# Minibinder design against a Cupriavidus monooxygenase

The target was an antibiotic biosynthesis monooxygenase from an unclassified Cupriavidus, possibly a single domain of the protein.

Target sequence: MKPIAIIATITADPGAEAAVRDALMTAVPLVRQEPGCERYELLADIVNERSYVMVERWHSESDLEAHTKSPAFTQLASALAGIAKLSISRLTPMA

The site comprised the target's helical stretch from Leu64 to Leu80, the loop from Ala81 to Ile83, and strand residues including Ile6, Glu56, Lys85, Leu86, Ile88 and Arg90. A 72-residue minibinder met it with its second and third helices.

Starting binder sequence: SEEEEVEKIKEEIEEEFEKLLEAAKNPNAPEEIEKYSSRLRKLFKKLKSYSPKYKKEFPEFPQRVYRALYIN

Folding the sequences together gives this model.
Amino acid sequence: MKPIAIIATITADPGAEAAVRDALMTAVPLVRQEPGCERYELLADIVNERSYVMVERWHSESDLEAHTKSPAFTQLASALAGIAKLSISRLTPMA
Amino acid sequence: SEEEEVEKIKEEIEEEFEKLLEAAKNPNAPEEIEKYSSRLRKLFKKLKSYSPKYKKEFPEFPQRVYRALYIN
């Protein structure tokens, strides 16, 4: 199985920063318990206070796919819908 | 009516989601993916203005959309 990395950039709409932060913070401990989750680290952009980054590592594509169907993912998606922009990079770990 | 407006938004979400899935088949066209994602985000925002009905009728649409971004 090949590991897969994700860089998710989440940009809150103006005024939604706290709601987006709270939703992301809630997801962290839940997602870290999911099968195959090797890294799930929430970062705040130093310059852009509306921008957050989630650095993820999954044991396999199958584990990532299962994550996208999980209760924690569904809850997070529902909370972010309409108040944040999401940009995803799917990556192969090289080092 | 509110119900008619919600139903139209639901139909638009389904239409834009199908366009997103089609655009995602071409990873070299990020502008199209962003275009449909942006339209969906606005529709979700509009749908949330009807919070009680959104909660009962559309719990799975945000998950489906965000999943498409992760695995396509």

All structures and outcomes here came from computation, and none was measured in the laboratory. Every edit was made to the binder, and each mutant was built on the running best and compared with it.

## 1. Arg67Ala

Arg67Ala scored above the starting design and became the running best. In helix 3, the arginine had lain against target Thr68 and Lys69, close to the lysine's positive charge. Alanine kept the Thr68 contact, and relief of charge repulsion was a plausible reason for the gain.

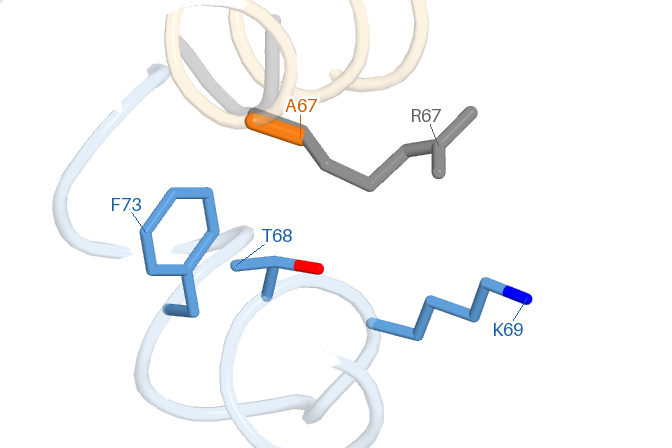
Arg67Ala beside target Thr68, Lys69 and Phe73, with the old side chain gray, the new one orange and target residues blue. In every panel, a dashed line is a polar contact in that particular model; the description keeps to bonds found in a majority of the models.

## 2. Phe44Gln + Lys45Tyr + Phe58Ala + Gln63Gly

This mutant scored far below the running best and was dropped. It had no reliable pose. Binder Phe44 and Lys45 had covered target Ala81 and Gly82, while Phe58 grazed Ser78 and Ala81. Binder Gln63 had hydrogen-bonded to the target's Thr68 backbone and rested on Phe73 and Thr74. Losing aromatic bulk and putting flexible glycine in a helix could both have hurt.

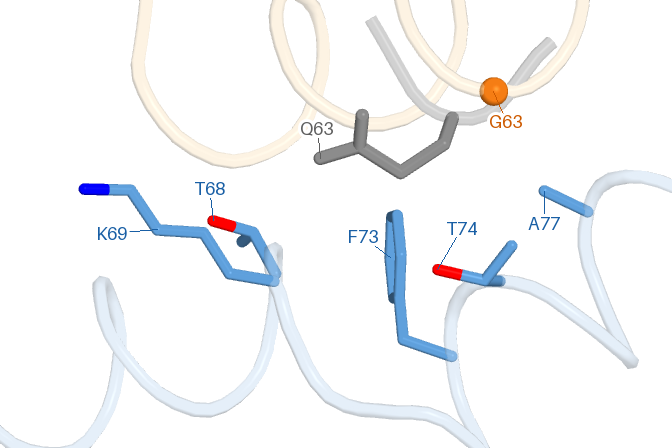
Gln63Gly near target Thr68, Phe73 and Thr74.

## 3. Phe44Ile + Lys45Gly + Lys48Pro + Ala67Leu

Predicted binding was much weaker with these edits, and they were discarded. No dependable complex emerged. Binder Lys48 had hydrogen-bonded to the backbone of target Ser78, Ala79 and Ala81, which proline cannot do. Proline and glycine may also have destabilized helix 2, although their effects could not be separated from those at positions 44 and 67.

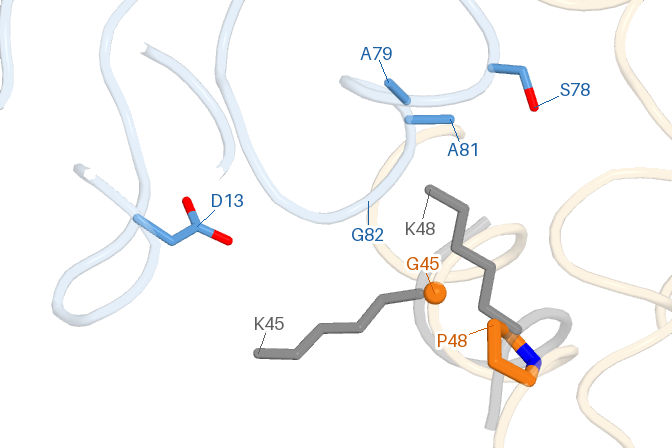
Lys48Pro and Lys45Gly, overlaid on the earlier design's pose, near target Ser78, Ala79, Ala81 and Gly82.

## 4. Pro52Lys

Pro52Lys was a better predicted binder and was carried forward. Neither residue at this helix 2 position made lasting contact with the target. The interface offered no explanation, though replacing proline may have suited the binder's own fold.

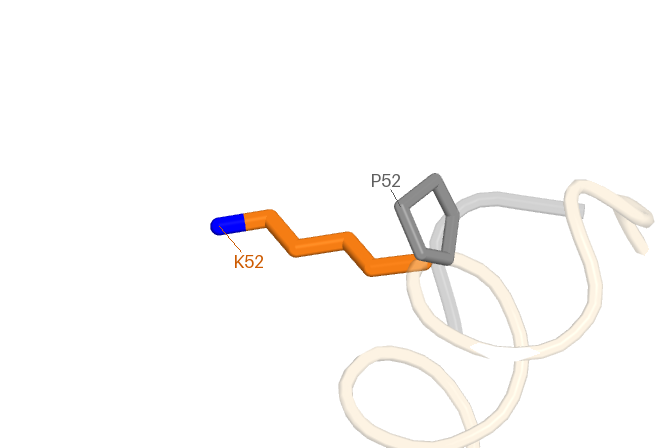
Pro52Lys, with no target residue near enough to draw.

## 5. Lys48Arg + Pro59Glu + Gln63Arg + Tyr66Arg

The combination was a far poorer predicted binder and was set aside. Its placement on the target was uncertain. Binder Tyr66 had occupied a nonpolar patch formed by target Phe73, Ala77 and Leu86, probably a costly place for arginine's charge. The mutant also replaced the hydrogen-bonding Lys48 and Gln63 and the peripheral Pro59, so no single edit could be blamed.

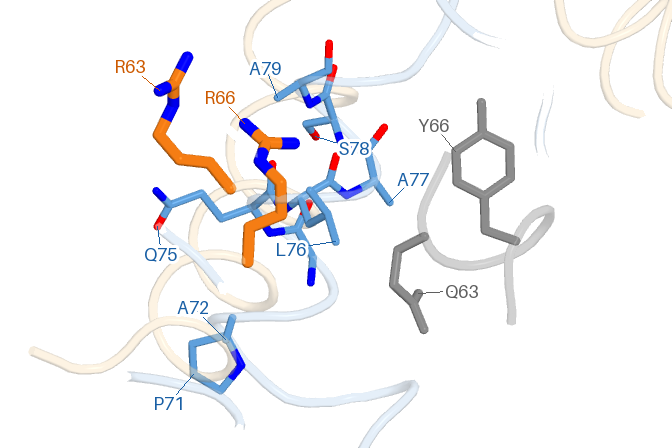
Tyr66Arg and Gln63Arg, overlaid on the earlier design's pose, near target Thr74, Ala77 and Ser78.

## 6. Pro62Arg

Pro62Arg alone scored far below the running best, which stayed in place. The proline in helix 3 had nestled against target Ala77, Ser78 and Ala81. With arginine, no trustworthy pose was found, suggesting that this close approach could not accommodate a long, charged side chain.

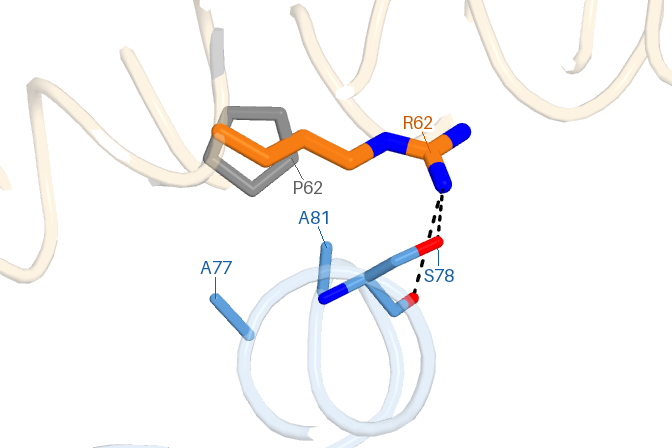
Pro62Arg beside target Ala77, Ser78 and Ala81.

## 7. Ile71Leu

Ile71Leu was predicted to bind more tightly and became the running best. Near the end of helix 3, isoleucine had touched target Glu65 and Thr68. Leucine retained these and also reached Leu64, probably because branching farther from the backbone placed its nonpolar bulk better.

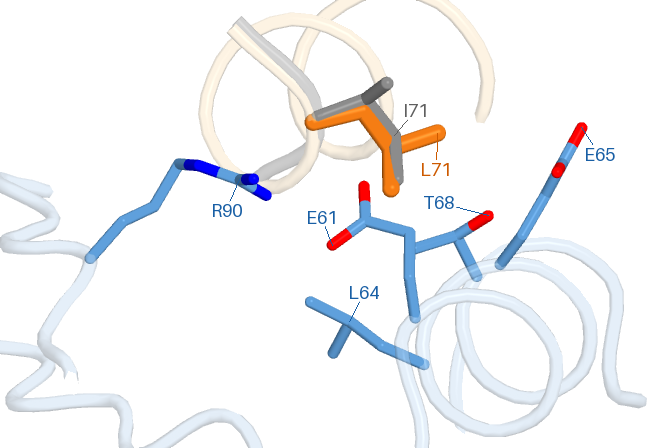
Ile71Leu among target Leu64, Glu65, Thr68 and Arg90.

## 8. Lys48Arg + Tyr66Phe

This pair scored below the running best and was not kept. Binder Arg48 reached target Ile83 and kept the backbone hydrogen bond to Ala81, but lost those to Ser78 and Ala79. Binder Phe66 added target Leu80 to the tyrosine's contacts. Elsewhere, binder Tyr70 gained target Leu86 and binder Ala67 lost target Phe73. The missing hydrogen bonds may have outweighed the added packing.

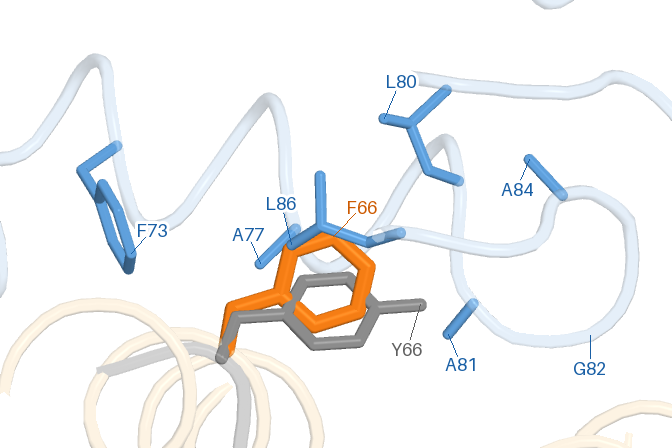
Tyr66Phe among target Phe73, Ala77, Leu80 and Leu86.

## 9. Ser51Lys + Tyr70Met

Predicted binding fell sharply with Ser51Lys + Tyr70Met, and the running best stood. Binder position 51 had no persistent target contact either way. Methionine preserved the tyrosine's packing on target Ile6, Leu64, Thr68 and Ile88 and its backbone hydrogen bond to Arg90. It gave up the Phe73 contact and the hydrogen bond to Glu56, which may have mattered in this background.

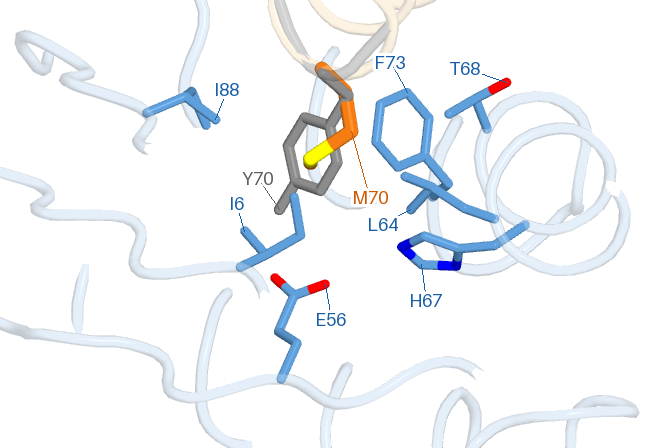
Tyr70Met among target Ile6, Glu56, Leu64, Phe73 and Ile88.

## 10. Pro62Ala

Pro62Ala was a poorer predicted binder and was dropped. Alanine still touched target Ala77 but no longer Ser78 or Ala81. Binder Phe58 picked up those residues and binder Ser37 reached target Lys85, while binder Tyr70 lost packing on target Glu56 and Leu64. The smaller side chain may have let the binder shift.

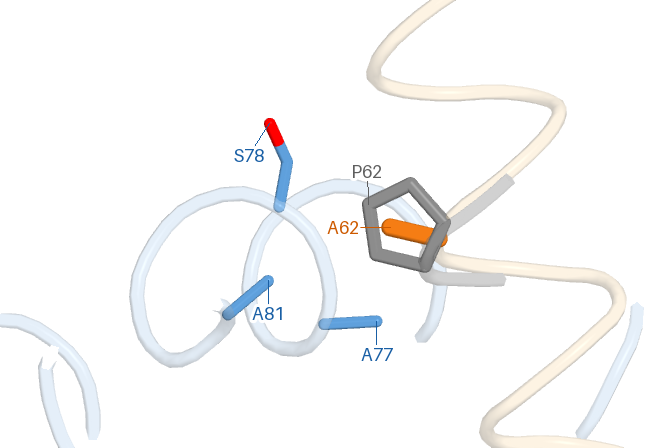
Pro62Ala beside target Ala77, Ser78 and Ala81.

## 11. Lys48Arg + Pro59Thr

The mutant scored above the running best, and both edits were retained. This time binder Arg48 held the hydrogen bonds to the target backbone at Ser78, Ala79 and Ala81 while also touching Ile83. Arginine suits the exposed carbonyls at a helix end. Binder Thr59, like proline, only brushed target Thr74 and Ser78, but neighboring Phe58 gained a backbone hydrogen bond to target Ser78 and packed on Ser78 and Ala81. Neither edit was tested alone.

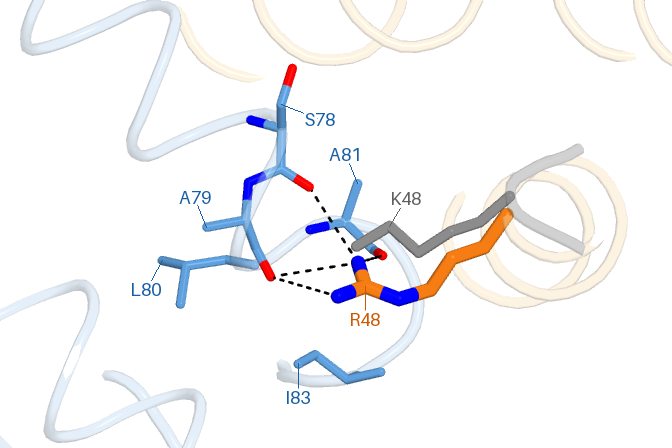
Lys48Arg beside target Ser78, Ala79, Ala81 and Ile83.

## 12. Tyr66Phe

On its own, Tyr66Phe scored about level with the running best and was not adopted. Phenylalanine kept target Phe73, Ala77 and Leu86 and added Leu80. The hydroxyl appeared dispensable on this nonpolar patch, but removing it brought no clear benefit.

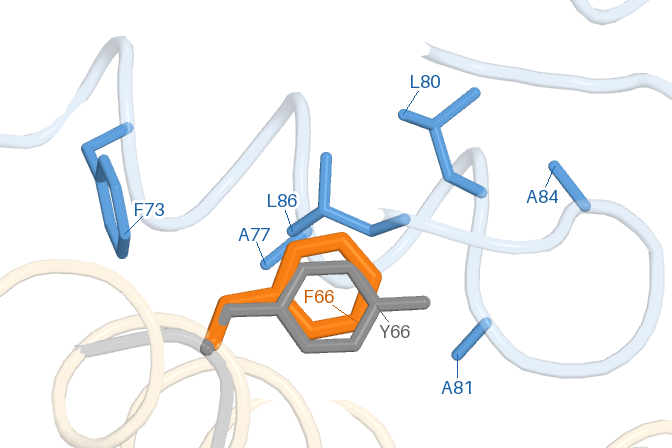
Tyr66Phe against target Phe73, Ala77, Leu80 and Leu86.

## 13. Glu11Lys + Lys45Ser + Arg48Lys + Ala67Arg

These edits were predicted to weaken binding and were discarded. The restored binder Arg67 formed a salt bridge with target Glu65 and hydrogen bonds to Glu65 and Thr68, but again sat near Lys69. Binder Lys48 lacked the arginine's backbone hydrogen bonds, and Ser45 scarcely reached target Gly82, which binder Arg41 now touched. Position 11 stayed off the interface. The new polar contacts apparently did not cover the losses.

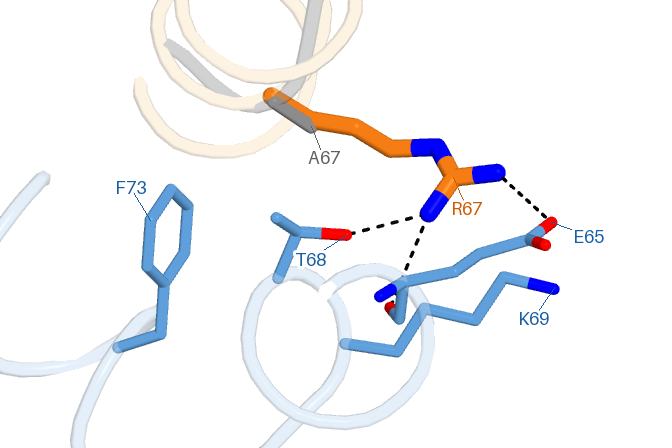
Ala67Arg near target Glu65, Thr68 and Lys69.

## 14. Pro62Ala + Tyr66Phe

Predicted binding was essentially unchanged by this pair, so the running best remained. Binder Ala62 again touched only target Ala77, while Phe66 extended to target Leu80 and Ala81. The hydrogen bond to target Ser78 passed from binder Phe58 to Thr59. These gains may have offset the missing proline.

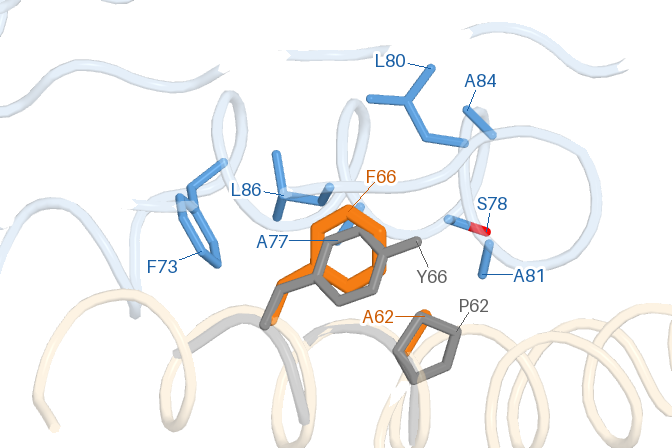
Tyr66Phe and Pro62Ala near target Phe73, Ala77, Leu80 and Ala81.

## 15. Ala24Phe + Ser51Lys + Tyr66Phe + Tyr70Met

This mutant was predicted to bind more tightly and became the running best. Binder Phe24, in helix 1, and Lys51 made no sustained target contact. Binder Phe66 added target Leu80 and Ala81, while Met70 lost target Glu56 and Phe73 just as in mutant 9. The contacts did not explain why edits that had been damaging or neutral now scored well together. Phe24 or the edits adopted in mutant 11 may have changed their context.

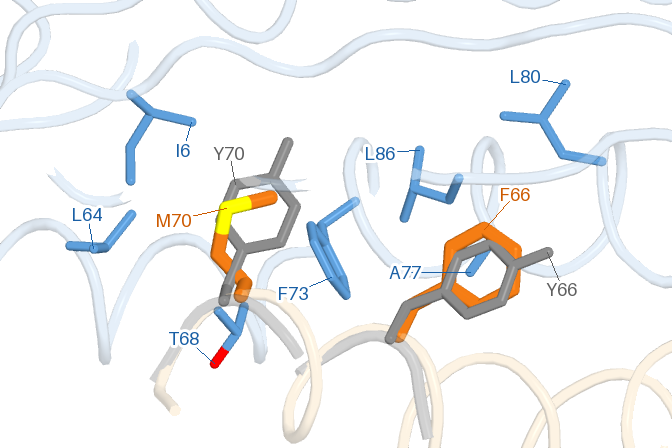
Tyr70Met and Tyr66Phe among target Ile6, Leu64, Phe73, Leu80 and Leu86.

## 16. Phe44Tyr

Phe44Tyr scored far below the running best and was rejected. Both rings rested on target Ala81, so the contacts did not account for the drop. One possibility was that the hydroxyl lacked room or a polar partner.

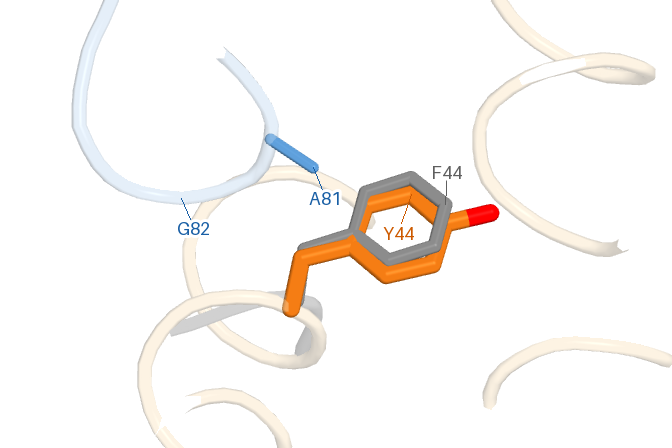
Phe44Tyr beside target Ala81 and Gly82.

## 17. Lys25Glu

Lys25Glu made little difference to predicted binding and was not kept. Neither side chain at this helix 1 position engaged the target consistently, in keeping with the indifference to charge reversal.

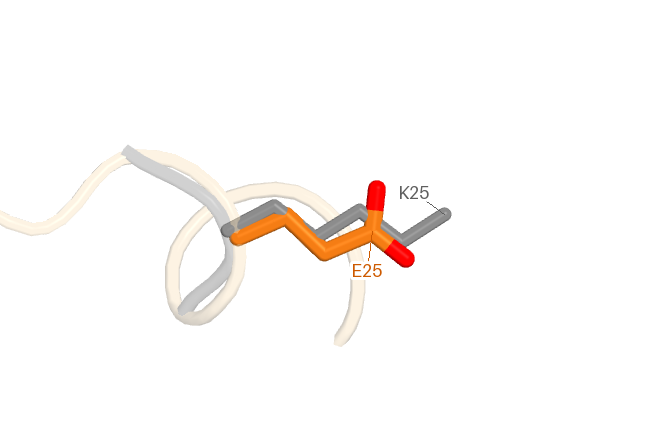
Lys25Glu, with no target residue near enough to draw.

## The final design

Mutant 15 was the overall best, scoring far above the start with a confidently predicted interface. It carried Ala24Phe + Lys48Arg + Ser51Lys + Pro52Lys + Pro59Thr + Tyr66Phe + Arg67Ala + Tyr70Met + Ile71Leu.

Final binder sequence: SEEEEVEKIKEEIEEEFEKLLEAFKNPNAPEEIEKYSSRLRKLFKKLRSYKKKYKKEFTEFPQRVFAALMLN

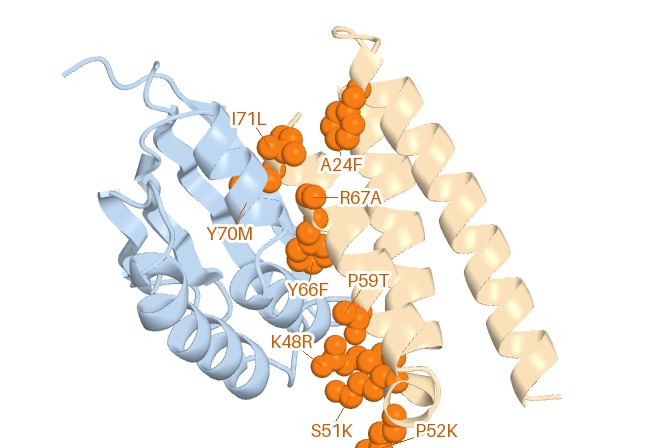
The final complex, with the target pale blue, the binder pale orange and side chains that differ from the start as orange spheres.

## What the predictions favored

Along helix 3, the predictions favored an aromatic ring at binder position 66 against target Phe73, Ala77 and Leu86, and leucine at 71 against target Leu64. Position 70 carried a large side chain against target Ile6, Leu64 and Ile88: tyrosine, or methionine in the right context. Small residues suited position 62, preferably proline, and position 67, where alanine avoided repulsion from target Lys69. Binder Gln63 held the target's Thr68 backbone, and binder Phe58 packed on target Ser78 and Ala81.

Along helix 2, they favored phenylalanine at 44 over target Ala81 and a long hydrogen-bond donor at 48, finally arginine alongside Thr59, facing the target backbone at Ala79 and Ala81. Binder Glu34's salt bridge to target Lys85 persisted but was never tested.

The clearest things to avoid were arginine at 62 or 67 and tyrosine at 44. Arginine at 66 and glycine or proline at 45, 48 or 63 were also suspect, though seen only in combinations. Above all, the predictions favored judging edits in context, since the same pair could appear in both a far poorer and a better predicted binder.